# Editing a minibinder against an MXAN-0049 immunity protein

The target is an Immunity MXAN-0049 protein domain-containing protein from Gammaproteobacteria.

Target sequence: MKGVIRTFMPVPREGFELCHPRDPSAFEVVNSLVDGNPRSGSWVPLGVQIVNSEYGKHLHVSNAPWMTAGCLVFDQRALDKIGSVLLSAGELLPLDCSERNVWAFNPTAVLPCLDEASSSVLRTDSGRIFHVSKYSMKEDVVAGHLLYKCDAFRVSPVFMNQGFIDAWHSADLAGLEFDQVWSNE

Starting minibinder: MFKEILKKYFDEKLYSVLSEIFFQIDDADEIIEEFKDEIEKILEEAKKKEEKSIKEIKSDILDVLEKR

Computed backbone of the complex, before any changes:
């Protein structure tokens, strides 16, 4: 019996905290550093801030305050609950945040997983993919990976399997939702 | 032009949307110039309404870019 494989992308839950670099230009740098290359041996924490209000309204505490789909940030409670799961799939790189302890996630697996012929993609003039409106993944490449990136993007989102989704929910963490973008079924 | 738009929205959720889309693109200034009026309209409406989600705003911008 073949197992069901599903691929998800993270989405921020509305009304929950964001995480921004203190320097506007560091946003691009942080996204380029969480690229699967080992960073922990030479890592210097980048300055970030938690955004806990927006348009005069209080934002709820997020255990993954949103930066981008490519640079997930996790707080201390997330690390306490699912840190071993995250470390099985990558590195946790501390950020310099005065509000509370947070880490950027750098996945180890950067996979040739997008089936470009079966996917609906938008490309720049240079031919690089900048958006995928319909995902088709290579089943044998993604199988068994909890969290991974795709080598087809300049800055890949973090993709996740059902096992990660279940771990997040079982840990009763808040601030993320997940969109299923593909399955083998 | 891209960096100027980023500075304008730095303290808002629009900053992360703009960064996610346009850091993928080598020629962001050319694409932004091509669709400037449509992109700025989306951003100002999203800021004015305050109710659009990051996902919705991202989708609106990507719909404009699909015209390419």
């Amino acid at each position: 019996m073949k197992g069901v494989i599903r691929t998800f992308m993270p989405v921020p839950r509305e009304g929950f905290e964001l995480c921004h670099p203190r320097d506007p230009s560091a946003f691009e740098v942080v996204n380029s550093l969480v690229d699967g290359n080992p960073r922990s041996g030479s890592w210097v924490p980048l300055g970030v801030q938690i955004v806990n209000s927006e348009y005069g309204k209080h934002l709820h505490v997020s255990n993954a305050p949103w930066m981008t789909a490519g640079c997930l940030v996790f707080d201390q409670r997330a690390l306490d609950k699912i840190g071993s799961v995250l470390l099985s799939a990558g590195e946790l790189l501390p950020l310099d945040c005065s509000e509370r302890n947070v880490w950027a996630f750098n996945p180890t697996a950067v996979l040739p997983c997008l089936d470009e012929a079966s996917s609906s993609v938008l490309r720049t003039d240079s031919g690089r993919i900048f958006h995928v409106s319909k995902y088709s993944m290579k089943e044998d490449v993604v199988a068994g990976h909890l969290l991974y990136k795709c080598d087809a993007f300049r800055v890949s989102p973090v993709f996740m399997n059902q096992g990660f989704i279940d771990a997040w929910h079982s840990a009763d963490l808040a601030g993320l939702e997940f969109d299923q973008v593909w399955s083998n079924e | 032009m891209f960096k100027e738009i980023l500075k304008k929205y730095f303290d808002e959720k629009l900053y992360s949307v703009l960064s996610e889309i346009f850091f993928q693109i080598d020629d962001a200034d050319e694409i932004i110039e091509e669709f400037k009026d449509e992109i700025e309209k989306i951003l100002e409406e999203a800021k004015k309404k305050e109710e659009k989600s990051i996902k919705e705003i991202k989708s609106d911008i990507l719909d404009v870019l699909e015209k390419r």

All structures and outcomes here are computed predictions, and none has been tested by experiment.

## The target's F27 surface and its charged surroundings

The first candidate is S19M+L62I. In the binder, S19 on helix 2 rests against target F27, and L62 on helix 4 lies on target F130 and H131. Predicted affinity rises, and the candidate becomes the parent sequence, the basis for further edits and comparisons. M19 reaches target T68, I62 keeps the leucine's partners, and binder Y15 moves from target P24 and F27 to P21. The longer methionine may fill space that serine leaves open, although neither edit is tested alone.

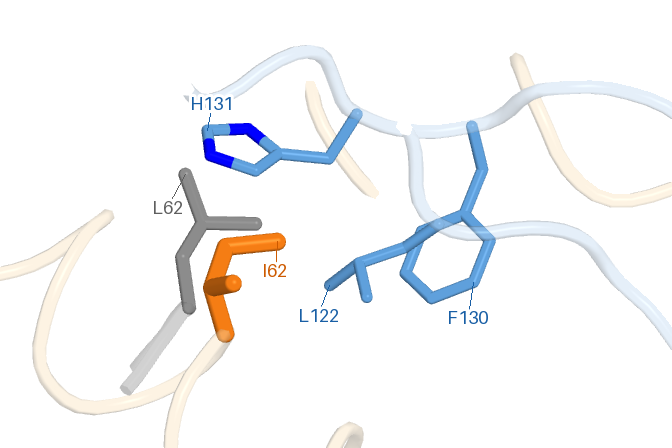
L62I beside target L122, F130 and H131, with the old side chain gray, the new one orange and target residues blue. Throughout, dashed lines are the polar contacts of just the one model drawn; the description keeps to bonds found in a majority of the models.

D26Y replaces a loop aspartate that forms salt bridges with target R128 and R154. The candidate is predicted to bind worse, so D26 stays. Tyrosine still lies against both arginines but cannot balance their charge, which is the likely cost.

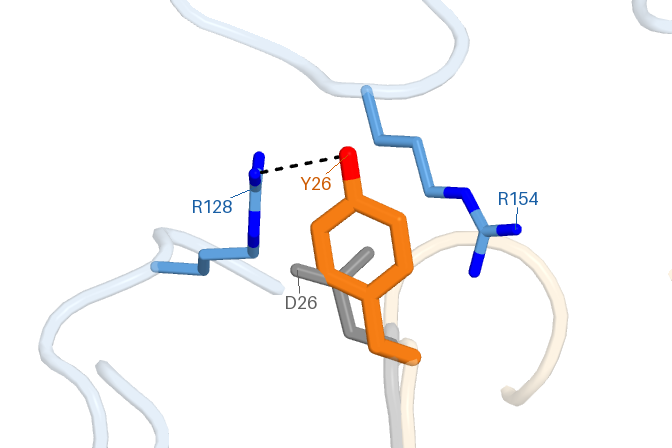
D26Y beside target R128 and R154.

In K3Y+E20W+K47Y+I54E, the original K3 pairs with target E28, while E20 touches target T68 and hydrogen-bonds to W66 and the A69 backbone. K47 grazes target Y55, and I54 meets target P12. Predicted binding is far weaker, and the edits are dropped. No reliable bound arrangement emerges, so new contacts cannot be assigned. Replacing the hydrogen-bonded E20 with a bulky ring is one plausible cause among several.

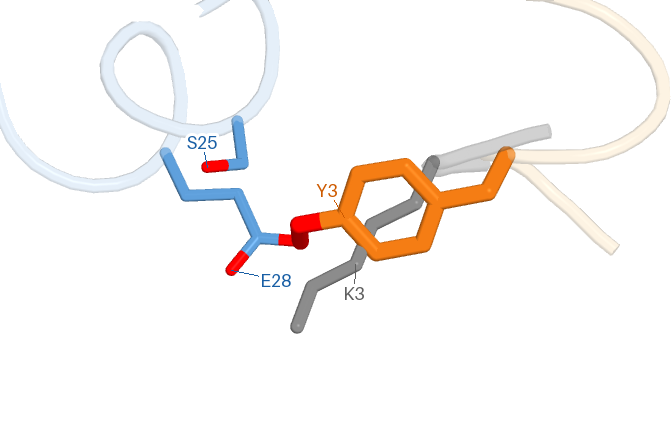
K3Y with target S25 and E28.

## The region around target H20, E54 and Y55

E12Q removes the charge from a loop residue that only brushes target H20, E54 and Y55. Predicted affinity is essentially unchanged, and the parent sequence stands. Glutamine is just as loosely engaged, suggesting that this charge matters little here.

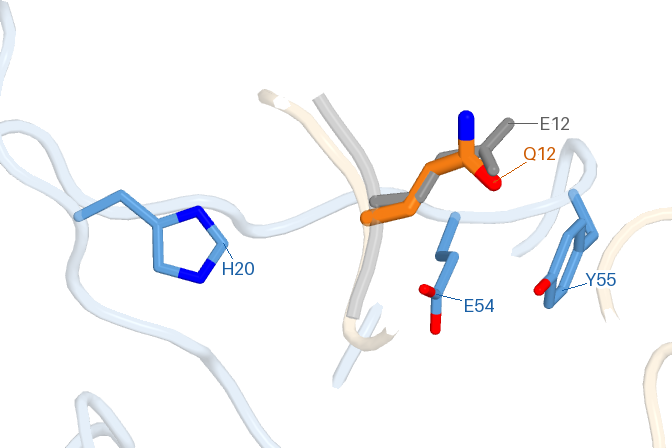
E12Q near target H20, E54 and Y55.

D11S+K55R+L65I+E66D alters the same loop along with helix 4. D11 lies at the edge of target H20, K55 forms a salt bridge with target D179, and L65 and E66 touch target F130 and L122, respectively. The combination is predicted to be damaging and is set aside. Every replacement keeps its predecessor's partner, so the contacts do not explain the loss.

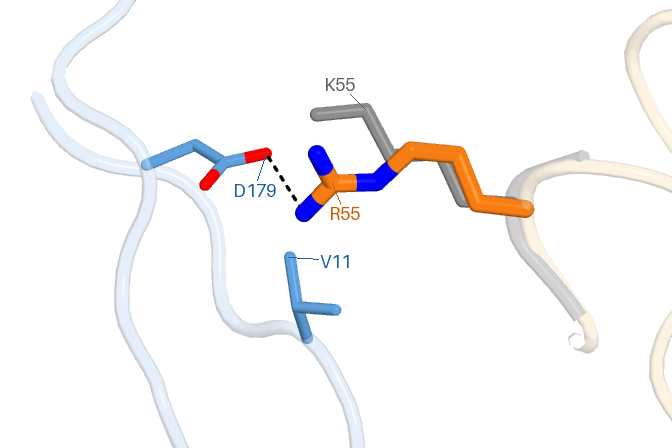
K55R with target V11 and D179.

Next comes K7Q+K13Y. K7 makes glancing contact with target P24, whereas K13 forms a salt bridge with target E14 and a backbone hydrogen bond to target E54. Predicted affinity falls, and both lysines stay. Y13 keeps the backbone bond and adds target Y55, but the salt bridge disappears and binder S53 also loses target E14. Poor accommodation of the large ring may matter more than the missing charge.

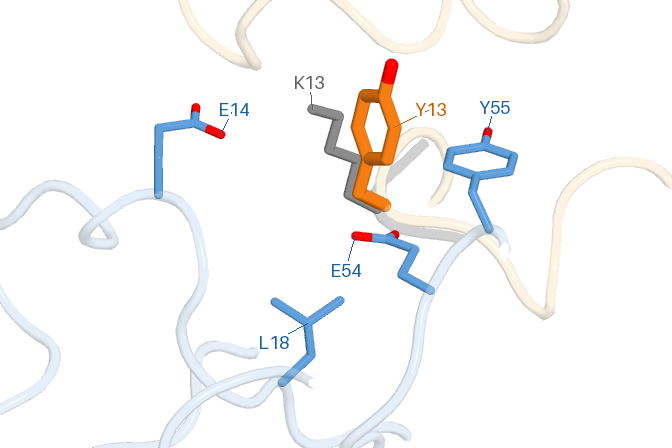
K13Y among target E14, L18, E54 and Y55.

Y15N+E20Y changes helix 2, where Y15 covers target H20 and P21, and E20 hydrogen-bonds to target W66 and A69. This candidate is predicted to bind much worse and is discarded. N15 touches target F27 instead, while Y20 rests on target A69 without either hydrogen bond. Both candidates with a ring at position 20 fare badly, which suggests a need for glutamate's hydrogen-bond acceptors, though losing the Y15 ring may also contribute.

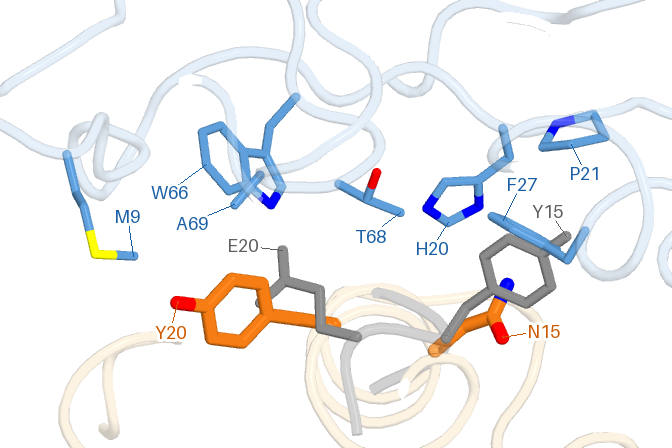
Y15N+E20Y with target H20, P21, F27, W66, T68 and A69.

E12N+E50S replaces two loop glutamates: E12 skims target H20, E54 and Y55, and E50 has no consistent partner. Predicted binding is stronger, and both edits enter the parent sequence. N12 settles against target E54 and Y55, and S50 also meets Y55. Since neutralizing position 12 with glutamine makes no difference, the benefit probably comes from the shorter side chain, from position 50, or from both.

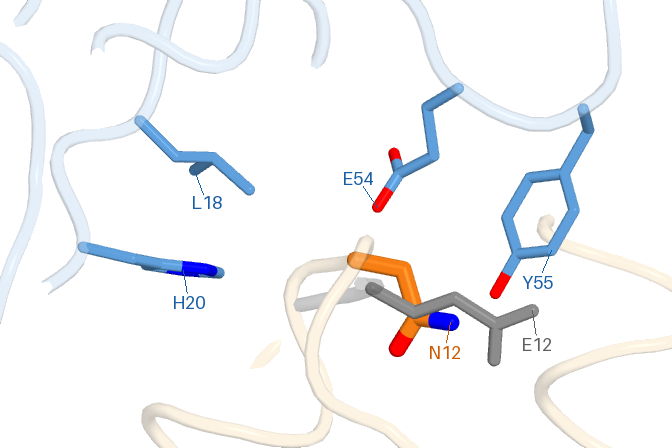
E12N near target L18, H20, E54 and Y55.

## The target's H20 to P24 segment

F10K+N12E+M19S+I62L combines a new edit with three reversions. F10 spreads across target H20, P21, R22 and P24. N12 touches target E54 and Y55, M19 target F27 and T68, and I62 target F130 and H131. Predicted affinity falls, leaving the parent sequence as it is. K10 retains only target P24, losing a backbone hydrogen bond to H20, and S19 no longer reaches target T68. Reduced packing is a reasonable explanation, but the lysine's effect cannot be separated from the reversions.

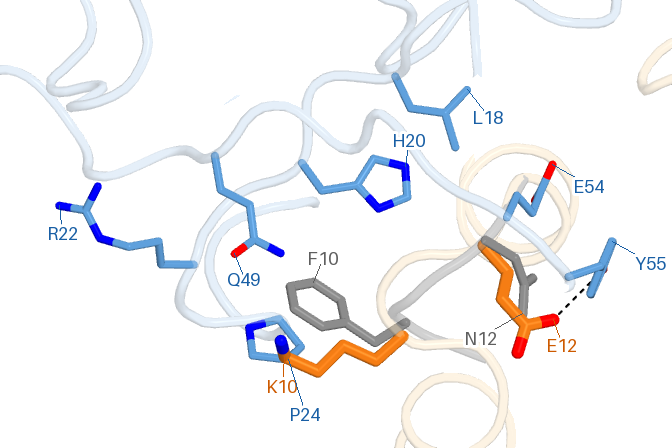
F10K+N12E with target H20, R22, P24, E54 and Y55.

F10Y+D11E+S16T+F23Q edits that phenylalanine again. Of the other residues, D11 lightly contacts target H20, V51 and S53, S16 hydrogen-bonds to the target M67 backbone, and F23 lies on target F27, E28 and N31. The set is predicted to be advantageous, and all four edits are carried forward.

Y10 holds on to target H20 and P24, reaches Q49 and hydrogen-bonds to the P21 backbone. Q23 meets target V155 and makes a backbone hydrogen bond to R154. E11 remains peripheral, T16 loses the bond to target M67, and binder I25 slips off target F130. Tyrosine may help by adding a polar group while preserving the ring, but its share of the gain is unknown.

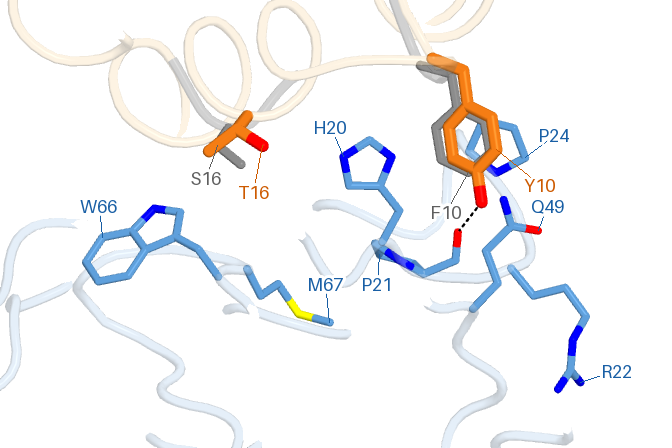
F10Y+S16T with target H20, P21, P24, Q49, W66 and M67.

## The loops facing target T124 and Y55

In I25P+S50T, the outgoing isoleucine touches target T124 and the serine touches target Y55. Predicted affinity falls sharply, and neither edit is kept. T50 retains its partner, but P25 moves to target R154 and V155, and the whole binder shifts, with helix 1 losing contacts to target F27 and P24. Proline restricts the backbone and may reshape its loop enough to cause this displacement.

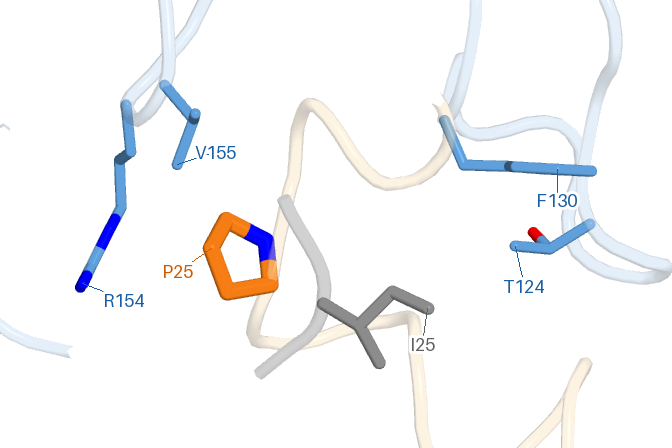
I25P among target T124, F130, R154 and V155.

K13H+I25E replaces the lysine that engages target E14 and E54, together with the isoleucine on target T124. The pair is predicted to be tolerated, with no clear gain, and is not adopted. H13 loses the salt bridge but adds a hydrogen bond to target E54, while E25 scarcely reaches the target. The new bond may compensate for the lost bridge, and I25 apparently contributes little in this parent sequence.

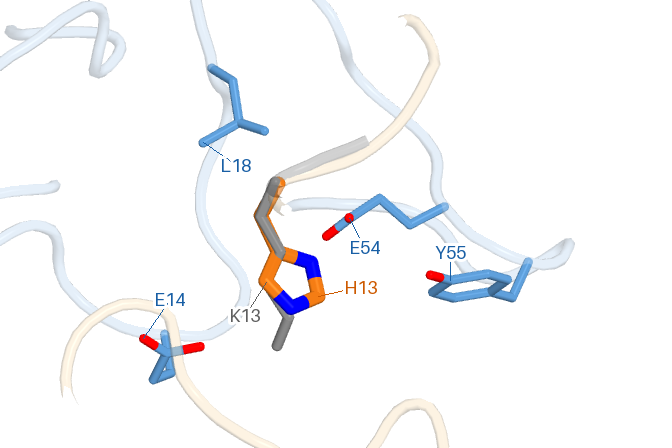
K13H beside target E14, L18, E54 and Y55.

Y10R+N12E removes the ring lying on target H20, P24 and Q49, and the amide that touches target E54 and hydrogen-bonds to Y55. Predicted binding is much weaker, so Y10 and N12 remain. R10 keeps target P24 and the backbone bond to H20, and bonds to the R22 backbone, but gives up packing with H20 and Q49. E12 keeps target Y55 but leaves E54. As with lysine, a flexible cation seems a poor substitute for the ring, although both candidates also carry N12E.

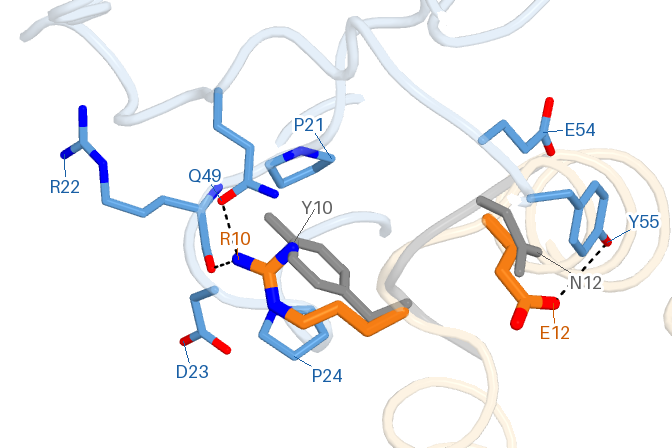
Y10R+N12E with target P21, R22, P24, Q49, E54 and Y55.

L14E changes a helix 2 leucine that is only marginally in contact with target Y55. Predicted affinity holds about level, and the leucine is retained. The new glutamate hydrogen-bonds to target Y55 but sits near the negative charge of target E54, so attraction and repulsion may cancel.

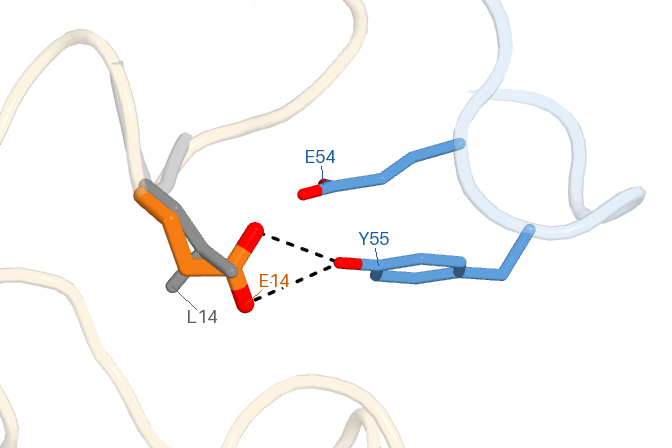
L14E beside target E54 and Y55.

I25F edits the loop isoleucine whose only steady partner is target T124. The candidate is predicted to bind better and becomes the parent sequence. F25 spans target T124 and F130, although binder D26 loses a hydrogen bond to target S126. Here the gain belongs to a single edit. The ring probably covers a surface that isoleucine and glutamate reach poorly, without constraining the backbone as proline does.

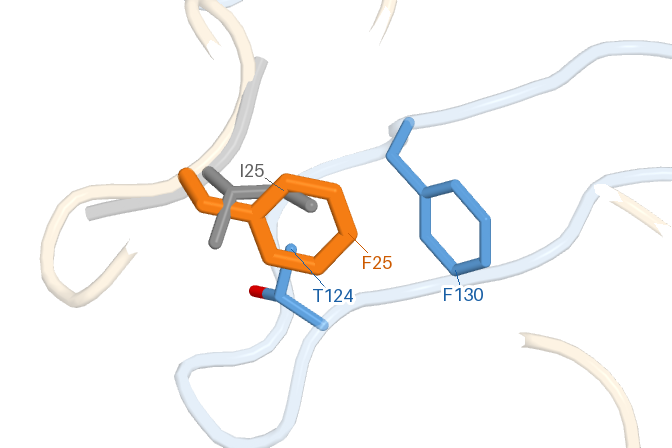
I25F with target T124 and F130.

## Charged side chains around the interface

K3E+K7E reverses two charges on helix 1, where K3 touches target S25 and K7 touches target P24. Predicted binding is about the same, and the lysines are kept. The glutamates make the same contacts, and their uncharged partners presumably have little preference for either sign.

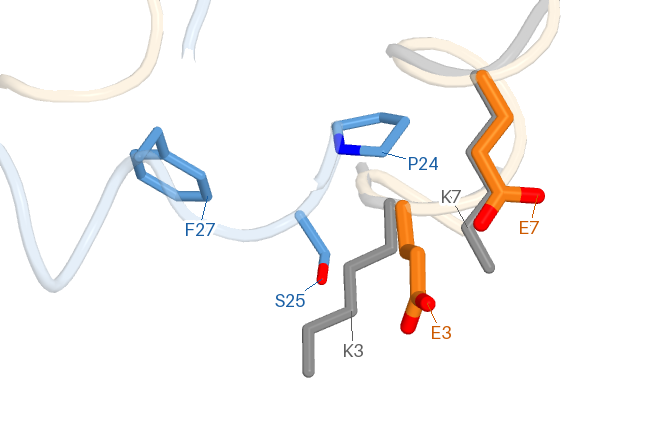
K3E+K7E near target P24, S25 and F27.

K13E+D26Q alters two salt-bridging residues: K13 pairs with target E14, and D26 with target R128 and R154. The edits are predicted to be severely damaging and are rejected. These bridges all vanish, E13 sits close to the like-charged target E54, and Q26 merely rests on target R154 and V155. The result agrees with D26Y in suggesting a need for negative charge at position 26, and repulsion at position 13 may deepen the loss.

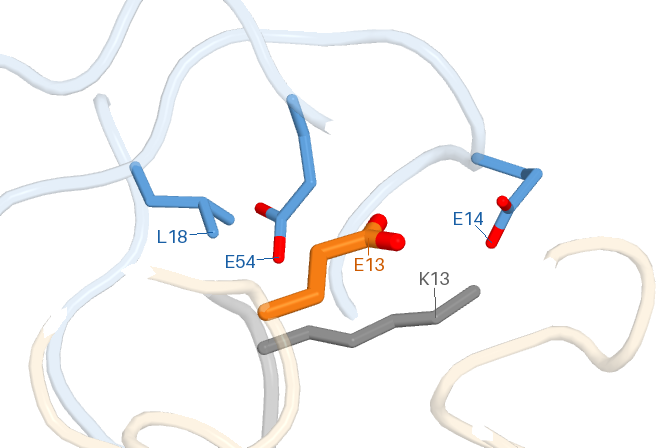
K13E beside target E14, L18 and E54.

In K48E+S53T, K48 on helix 3 has no lasting target contact, and S53 leans on target E14. Predicted affinity hardly moves, and the parent sequence stands. E48 remains unengaged and T53 keeps the serine's partner, which probably accounts for the indifference.

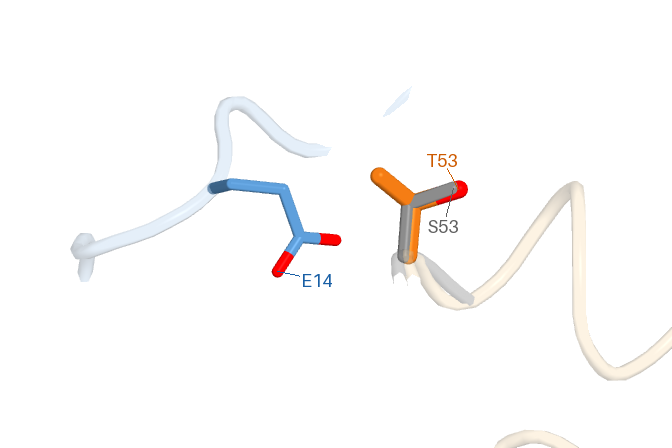
S53T beside target E14.

## What the target wants from a binder

The best design is the I25F candidate, which carries F10Y+D11E+E12N+S16T+S19M+F23Q+I25F+E50S+L62I. It is predicted to bind far better than the starting minibinder, and its interface is modelled with confidence.

Final sequence: MFKEILKKYYENKLYTVLMEIFQQFDDADEIIEEFKDEIEKILEEAKKKSEKSIKEIKSDIIDVLEKR

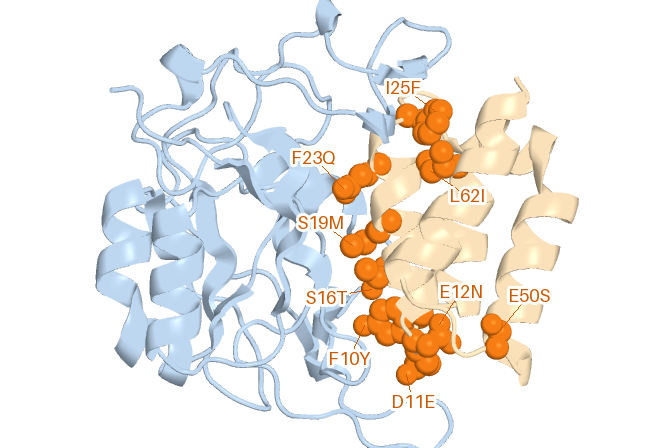
The final complex, with the target pale blue, the binder pale orange and side chains that differ from the start as orange spheres.

The predictions favor aromatic rings in two binder loops: phenylalanine at position 25 against target T124 and F130, and tyrosine at position 10 against target H20, P24 and Q49. Between them, binder Y15 and M19 together cover target P21, P24, F27 and T68, while I62 and L65 add hydrophobic packing around target F130.

Among polar residues, the predictions favor aspartate at position 26, facing target R128 and R154, and glutamate at position 20, hydrogen-bonded to target W66 and A69. Lysine suits position 13 near target E14 and E54, with histidine tolerated. Small neutral residues at positions 12 and 50 and glutamine at 23 accompany predicted gains. The evidence is most direct for F25 and D26, since the other preferences rest on combined edits.

The predictions argue against proline at position 25, an uncharged residue at 26, bulky rings at 20, lysine or arginine at 10, and glutamate or tyrosine at 13. Binder positions 3, 7, 14, 48 and 53 accept the edits tried with little change in predicted affinity.